Biochemist: The target is the CRISPR-associated endoribonuclease Cas2 from Desulfovibrionaceae: MFMSKITRHLIAYDISCDKERYKVSKILEGFGFRVQESVFECDLTTQLKGRLIAKLEHLQIETGFVSIYPLGSHKPKDIGNAPPRINENYSFVI

The starting nanobody, numbered sequentially along its chain, is: QVQLQESGGGLVQAGGSLRLSCAASGQISSIKAMGWFRQAPGKEREFVALILRRSGRTYYADSVQGRFTISRDNAETTVYLQMNSLKPEDTAVYYCAAAKFLIHGVGSPPDYWGQGTQVTVSS

The two are predicted to dock like this:
Amino acid sequence: MFMSKITRHLIAYDISCDKERYKVSKILEGFGFRVQESVFECDLTTQLKGRLIAKLEHLQIETGFVSIYPLGSHKPKDIGNAPPRINENYSFVI
Amino acid sequence: QVQLQESGGGLVQAGGSLRLSCAASGQISSIKAMGWFRQAPGKEREFVALILRRSGRTYYADSVQGRFTISRDNAETTVYLQMNSLKPEDTAVYYCAAAKFLIHGVGSPPDYWGQGTQVTVSS
Repeated sequence: MFMSKITRHLIAYDISCDKERYKVSKILEGFGFRVQESVFECDLTTQLKGRLIAKLEHLQIETGFVSIYPLGSHKPKDIGNAPPRINENYSFVI
Repeated sequence: QVQLQESGGGLVQAGGSLRLSCAASGQISSIKAMGWFRQAPGKEREFVALILRRSGRTYYADSVQGRFTISRDNAETTVYLQMNSLKPEDTAVYYCAAAKFLIHGVGSPPDYWGQGTQVTVSS
């Protein structure tokens, strides 16, 4: 079986319409974990990333942006009481 | 299906001002944002400013914040870039761009580009 490479992504949004923001948040919950109020970490293969992007495009967001940043292998530096990080070898597939 | 035409470029002295225009035509109802990028010789194209079509919210690169202002006409078919306090570092070809989706950072460049207009700022 072909195994796709998993890359950790930071996904942030800045959306002013409450309805749009809620819909984006719900899609992201299906792909990863919230780490800040409007920031998620998602471990994505190319296929999962394509599905995520297609779902976000379908929403036709008009009042802000969704930003998707690959993190590579760098571990974030946490200041304060941060929650445990998801193991980088996990992929959340539905 | 969307065409973008820039105008307003030219030669100006440092400290001067220029106003760029970008007229959109075609299937413009699909556009969620319009904006400006620029490319200096030997450098990569960089973001300058954009305006969201529905809300009118604006965004600027740090290098132009406070000096440049993006705006649009009432018909939302033309966007403008008012460039004040110009510096030689602002010398570049300026490109109008338009996007159908507001998703950033995934190698999803703007969907439409103009041909560019030269801005040259002399010292």

Structural biologist: Every structure and every shift in binding discussed here comes from computation, with no measurement to confirm it.

Biochemist: The first candidate is Leu52Ala, in the nanobody's CDR2. The leucine rests against Phe65, on a strand of the target. What happens?

Structural biologist: Predicted binding is reduced, and the starting design remains our reference. The mutant cannot be placed reliably on Cas2, so any explanation is an inference, but alanine's single methyl group is probably too short to cover the ring.

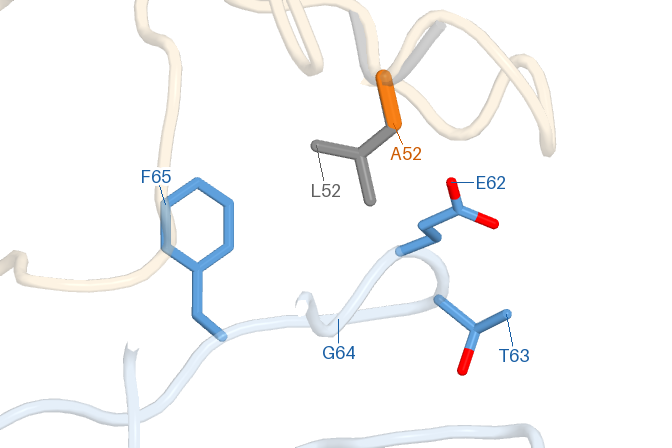
Leu52Ala overlaid on the reference pose near Cas2 Thr63 and Phe65, with the old side chain gray, the new one orange and target residues blue. Here and below, any dashes link polar atoms that lie close in one sampled model; the description keeps to bonds found in a majority of the models.

Biochemist: In CDR3, Phe101 lies against the target's helical Glu57. How does Phe101Arg fare?

Structural biologist: It is disfavored by the calculation, with no dependable binding geometry. Arginine could in principle pair with the glutamate, but a broad ring lying along that side chain may be worth more than an opposite charge.

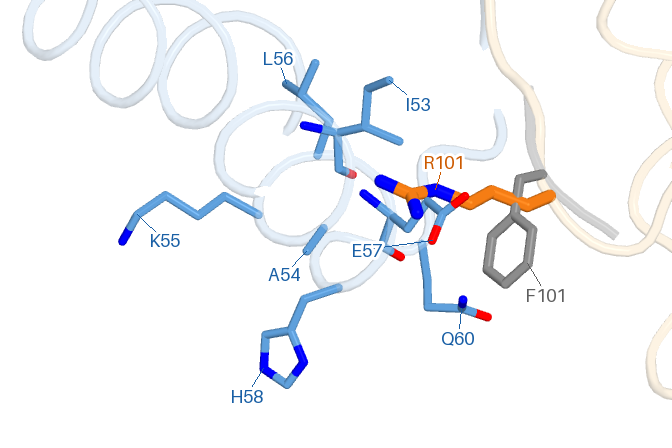
Phe101Arg overlaid on the reference pose near Cas2 Ile53, Glu57 and Gln60.

Biochemist: Arg54 in CDR2 leans on Glu62 in a target loop and forms a salt bridge with it. What about Arg54His?

Structural biologist: Predicted affinity is lower, and the arrangement of the complex is uncertain. Histidine is shorter and mostly uncharged at neutral pH, so it probably cannot keep the ion pair.

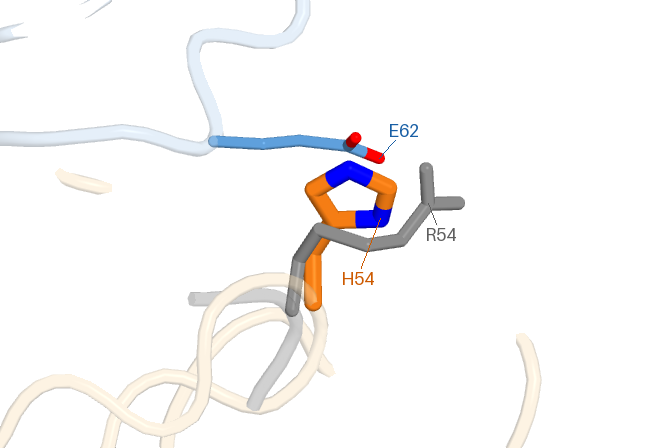
Arg54His beside Cas2 Glu62.

Biochemist: CDR2 also has a salt bridge from Arg57 to the target's Asp14. What does Arg57Leu do?

Structural biologist: It reduces predicted binding. No trustworthy model emerges, but leucine offers a carboxylate neither charge nor hydrogen bonds, which is the likely cost.

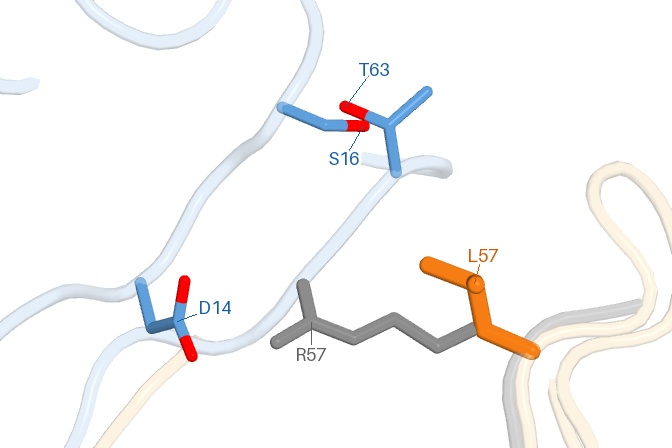
Arg57Leu overlaid on the reference pose near Cas2 Asp14, Ser16 and Thr63.

Biochemist: Next is Tyr59Asp, still in CDR2, where the tyrosine touches the target's Phe65.

Structural biologist: The calculation disfavors it and leaves its placement unresolved. A small, charged side chain that prefers water is presumably a poor partner for a phenyl ring.

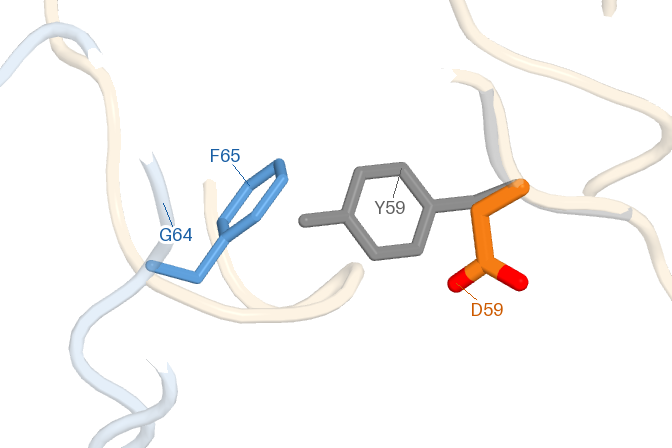
Tyr59Asp overlaid on the reference pose near Cas2 Gly64 and Phe65.

Biochemist: Back at the nanobody's Phe101, against the target's Glu57, how does Phe101Lys compare?

Structural biologist: Predicted affinity is lower, again without a reliable structure. Both lysine and arginine fall short of phenylalanine, which suggests that the nearby acid is not reason enough to put a positive charge here.

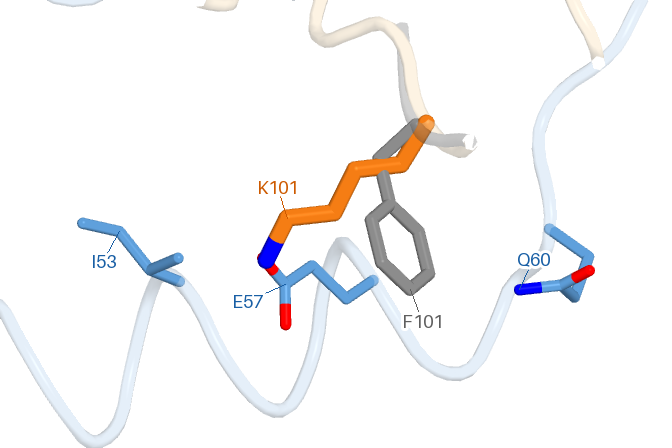
Phe101Lys overlaid on the reference pose near Cas2 Ile53, Glu57 and Gln60.

Biochemist: Ser55 in CDR2 only grazes the target's Glu62. What comes of Ser55Val?

Structural biologist: Predicted binding is improved, and this candidate becomes the reference. Val55 sits against Thr63, the next residue in that target loop. Threonine has a methyl group as well as a hydroxyl, so valine's small nonpolar branch plausibly makes a snug contact where serine contributed little.

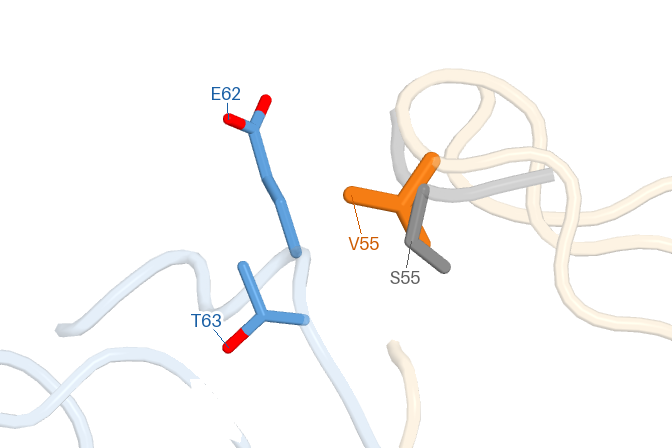
Ser55Val near Cas2 Glu62 and Thr63, with the earlier nanobody overlaid on the candidate's pose.

Biochemist: With Val55 carried forward, take Phe101Ile, replacing the ring beside the target's Glu57 with an aliphatic group.

Structural biologist: It is disfavored by the calculation, and its contacts are too uncertain to read. Hydrophobicity alone seems insufficient. Isoleucine, lysine and arginine all lack the aromatic ring, so its shape may be what matters.

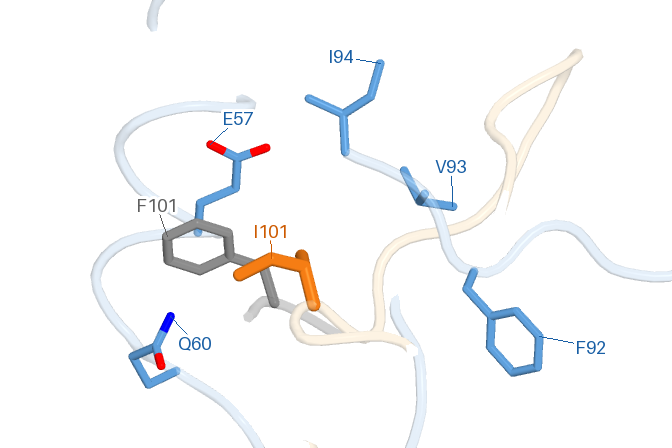
Phe101Ile with Cas2 Glu57, Gln60 and Phe92 to Ile94.

Biochemist: Lys32 in CDR1 touches the target's Gln60 and Glu62, with a hydrogen bond to the first and a salt bridge to the second. What about Lys32Asn?

Structural biologist: Predicted affinity is much lower, and no convincing complex emerges. Asparagine can form hydrogen bonds, but it probably lacks the reach to serve both partners, and it has no charge for the glutamate.

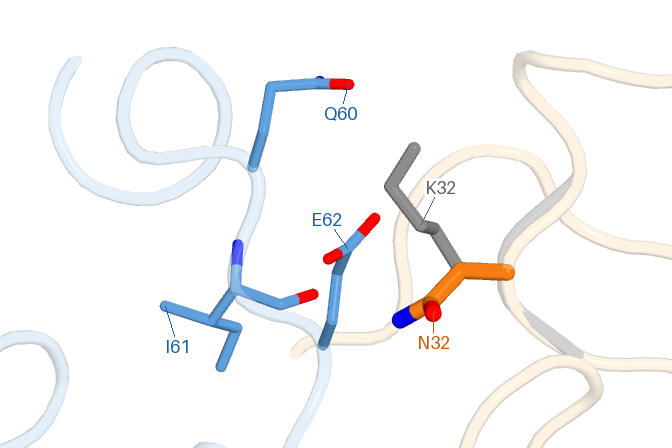
Lys32Asn overlaid on the reference pose near Cas2 Gln60, Ile61 and Glu62.

Biochemist: Ile103 in CDR3 nestles against Leu56 and Glu57 on the target helix. How does Ile103Ser do?

Structural biologist: Predicted binding is sharply reduced. The binding mode is unclear, though a small polar serine would likely leave the nonpolar surface around Leu56 uncovered.

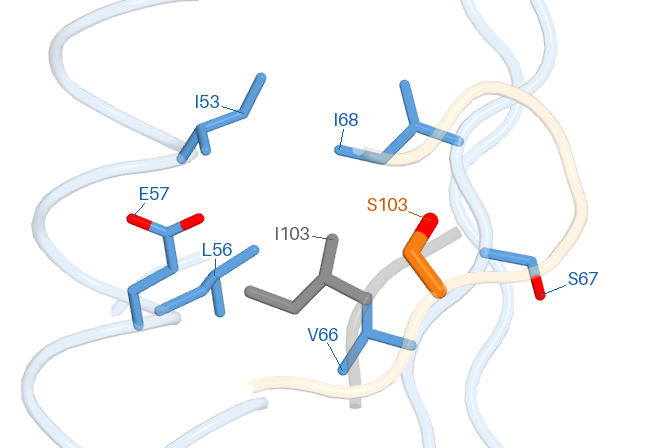
Ile103Ser with Cas2 Ile53, Leu56, Glu57, Val66 and Ile68.

Biochemist: In this reference, the nanobody's Leu52 contacts both Thr63 and Phe65 of Cas2. What does Leu52Val give?

Structural biologist: Much lower predicted affinity, with no well-defined placement. Valine is still hydrophobic but is a carbon shorter. Taken with alanine, that suggests this position needs leucine's reach.

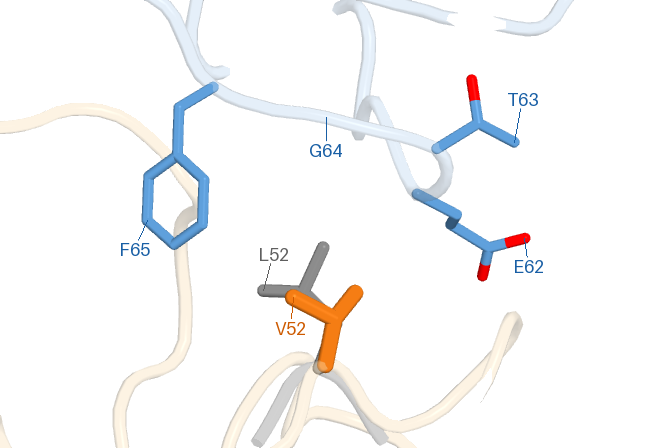
Leu52Val overlaid on a close-up of Cas2 Glu62, Thr63, Gly64 and Phe65.

Biochemist: Tyr59Asp comes up again, now alongside Val55. The tyrosine still lies on the target's Phe65.

Structural biologist: This time the calculation strongly disfavors it, and the geometry is again in doubt. Val55 does not appear to compensate for trading a ring for a carboxylate beside Phe65.

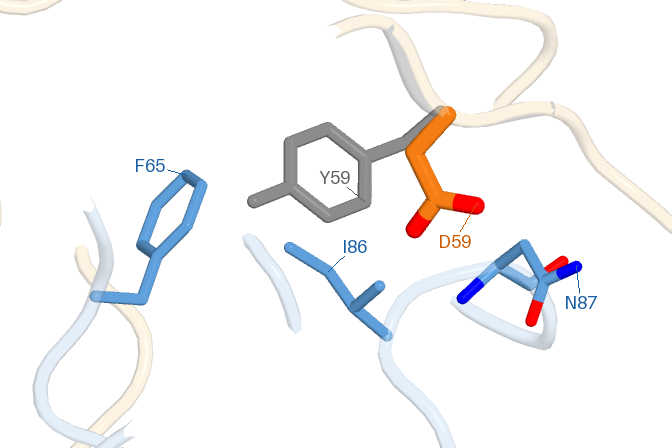
Tyr59Asp overlaid on the reference pose near Cas2 Phe65, Ile86 and Asn87.

Biochemist: And Ile103Arg, at the CDR3 position that meets the target's Leu56 and Glu57?

Structural biologist: Predicted binding is greatly reduced, with no credible model of the complex. Small serine and large arginine both fare poorly, so the site probably wants a compact nonpolar group, despite the neighboring glutamate.

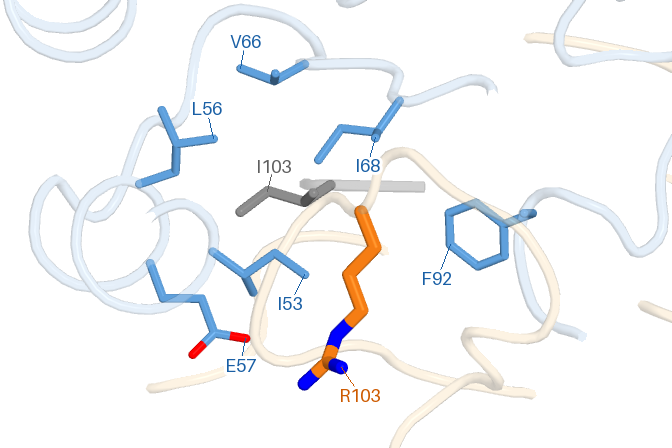
Ile103Arg overlaid on the reference pose near Cas2 Leu56, Glu57, Val66 and Ile68.

Biochemist: Tyr59Phe removes just the hydroxyl from the nanobody ring that touches the target's Phe65. What is the result?

Structural biologist: Predicted binding is essentially unchanged, so the reference keeps its tyrosine. Phe59 maintains the contact with Phe65, and the nanobody's Arg57 gains hydrogen bonds to the backbone of the target's Asp14 and Thr63, with no clear net benefit. Set beside the aspartate results, this suggests that the ring does the work and the hydroxyl is dispensable.

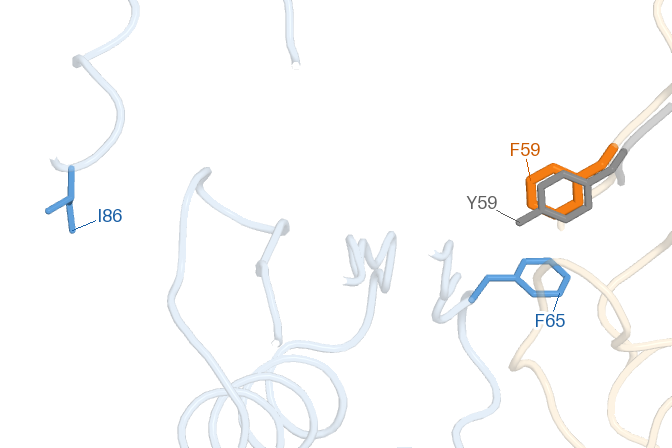
Tyr59Phe with Cas2 Phe65 and Ile86.

Biochemist: Leu102 in CDR3 touches the target's Ile61, Glu62, Gly64 and Phe65, and its backbone hydrogen-bonds to that of Val66. What about the isomer, Leu102Ile?

Structural biologist: Predicted affinity is far lower, and the mutant has no settled position on Cas2. The volume is the same, so shape is the likely issue. Isoleucine branches right next to the backbone, which could spoil a close fit and disturb the pairing with Val66.

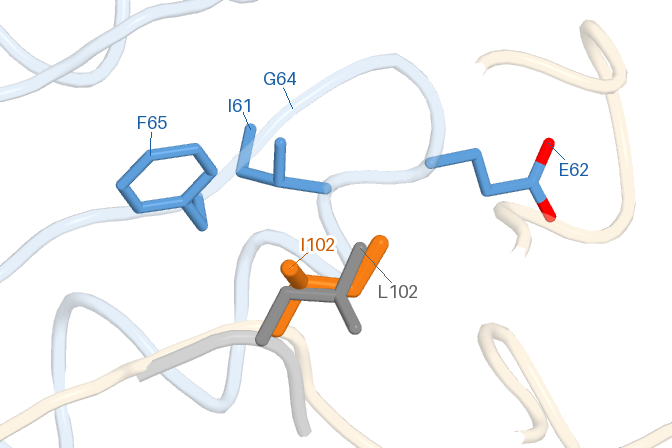
Leu102Ile with Cas2 Ile61, Glu62, Gly64 and Phe65.

Biochemist: Lys100, also in CDR3, makes no lasting contact with the target. How does Lys100Ser fare?

Structural biologist: It is strongly disfavored by the calculation, and no reliable complex is found. The contacts do not explain this. The lysine might help shape CDR3, but that is conjecture.

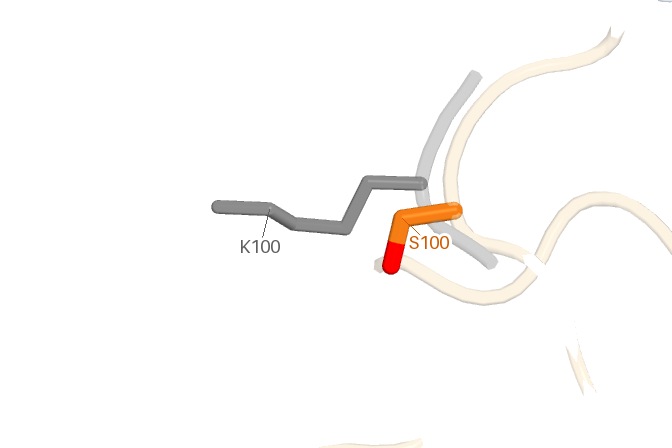
Lys100Ser, with no Cas2 residue close enough to be drawn.

Biochemist: Its neighbor Ala99 has no persistent target contact either. What does Ala99Leu do?

Structural biologist: Predicted binding is greatly improved, and the new reference carries Ser55Val/Ala99Leu. Leu99 reaches the target's Phe65, which several other nanobody side chains also touch. It probably fills space that alanine leaves open and buries more of the ring.

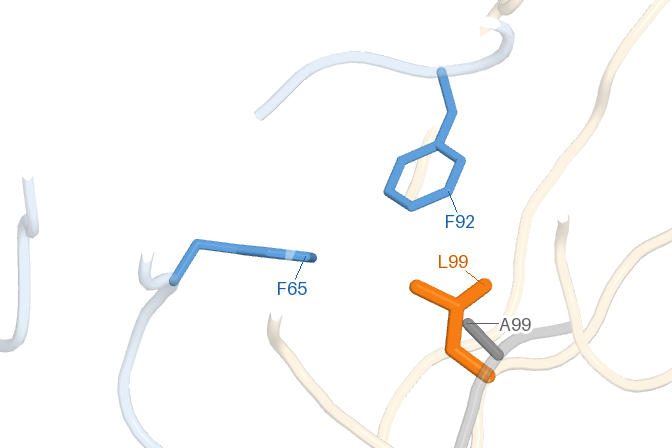
Ala99Leu with Cas2 Phe65 and Phe92.

Biochemist: On that background comes Lys32Leu. The CDR1 lysine lies against the target's Gln60 and Glu62 and hydrogen-bonds to Gln60.

Structural biologist: Predicted affinity is much lower, and the docking is uncertain. Leucine supplies hydrocarbon but no side-chain donor. Since polar asparagine is also disfavored, this loop of Cas2 seems to want length and a positive tip together.

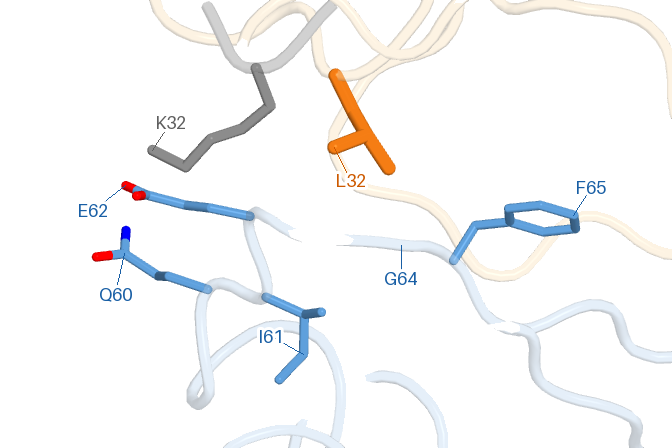
Lys32Leu with Cas2 Gln60, Ile61, Glu62 and Phe65.

Biochemist: Gly105 in CDR3 just brushes Ile68 on the target strand. What happens with Gly105Tyr?

Structural biologist: It is favored by the calculation and becomes the reference. Tyr105 lies against the target's His9, Lys49, Ile68 and Pro70, and hydrogen-bonds to His9. Nearby, the nanobody's Ile103 gains contacts with the target's Ile61 and Val66, while its Val106 forms a backbone hydrogen bond with Ile68. The ring likely fills a niche between helix and sheet, and may also steady CDR3 along the strand.

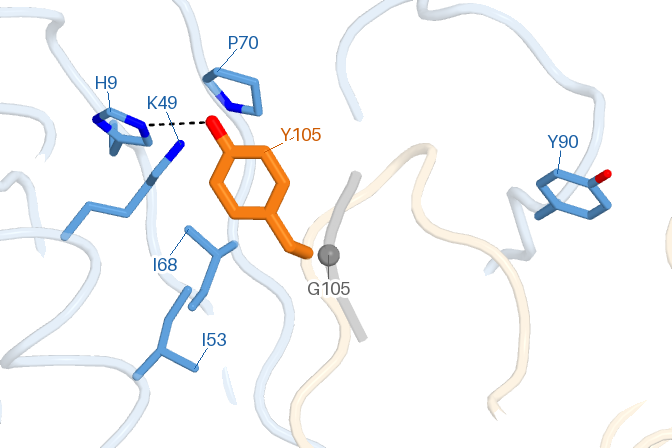
Gly105Tyr with Cas2 His9, Lys49, Ile53, Ile68 and Pro70.

Biochemist: Which design comes out best overall?

Structural biologist: Ser55Val/Ala99Leu/Gly105Tyr, whose predicted affinity is much higher than the starting nanobody's and whose interface is modelled with confidence. Its sequence is: QVQLQESGGGLVQAGGSLRLSCAASGQISSIKAMGWFRQAPGKEREFVALILRRVGRTYYADSVQGRFTISRDNAETTVYLQMNSLKPEDTAVYYCAALKFLIHYVGSPPDYWGQGTQVTVSS

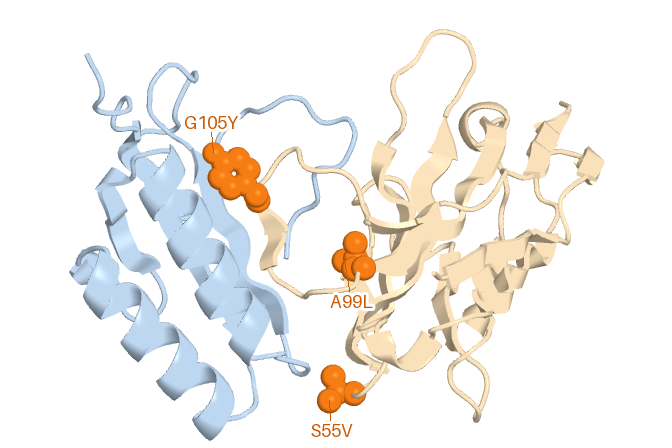
The whole final complex, with Cas2 pale blue, the nanobody pale orange and the side chains of Ser55Val/Ala99Leu/Gly105Tyr as orange spheres.

Biochemist: So what does this target want from a binder?

Structural biologist: The predictions favor a CDR3 that runs along the target's strand, with the backbone of Leu102, His104 and Val106 hydrogen-bonded to Val66 and Ile68 of Cas2. They also favor a hydrophobic enclosure for the target's Phe65, built from the nanobody's leucines at 50, 52, 99 and 102 and an aromatic ring at 59, either tyrosine or phenylalanine. Toward the target helix, the preferred nanobody residues are phenylalanine at 101, isoleucine at 103 and tyrosine at 105.

The polar edge of the site favors long, positive side chains: the nanobody's Lys32 for Gln60 and Glu62, Arg54 for Glu62, and Arg57 for Asp14. Among them, a small nonpolar valine at 55 suits the target's Thr63. In the final model, the tail of Cas2 also lies across the nanobody, with its Tyr90 against Phe37, Arg45, Pro109, Pro110 and Trp113, and its Phe92 against Phe47, Leu50 and His104, though no candidate probes those residues.

The calculations argue against shortening or rebranching the leucines around the target's Phe65, placing an acid beside that ring, removing the positive charges at the edge, or putting a basic residue at 101 or 103 just because the target's Glu57 is near. The favored mutations all enlarge a small residue that makes little or no contact so that it meets the target. Lack of contact is no guarantee that a position is free to change, however, and the predictions favor keeping the nanobody's Lys100.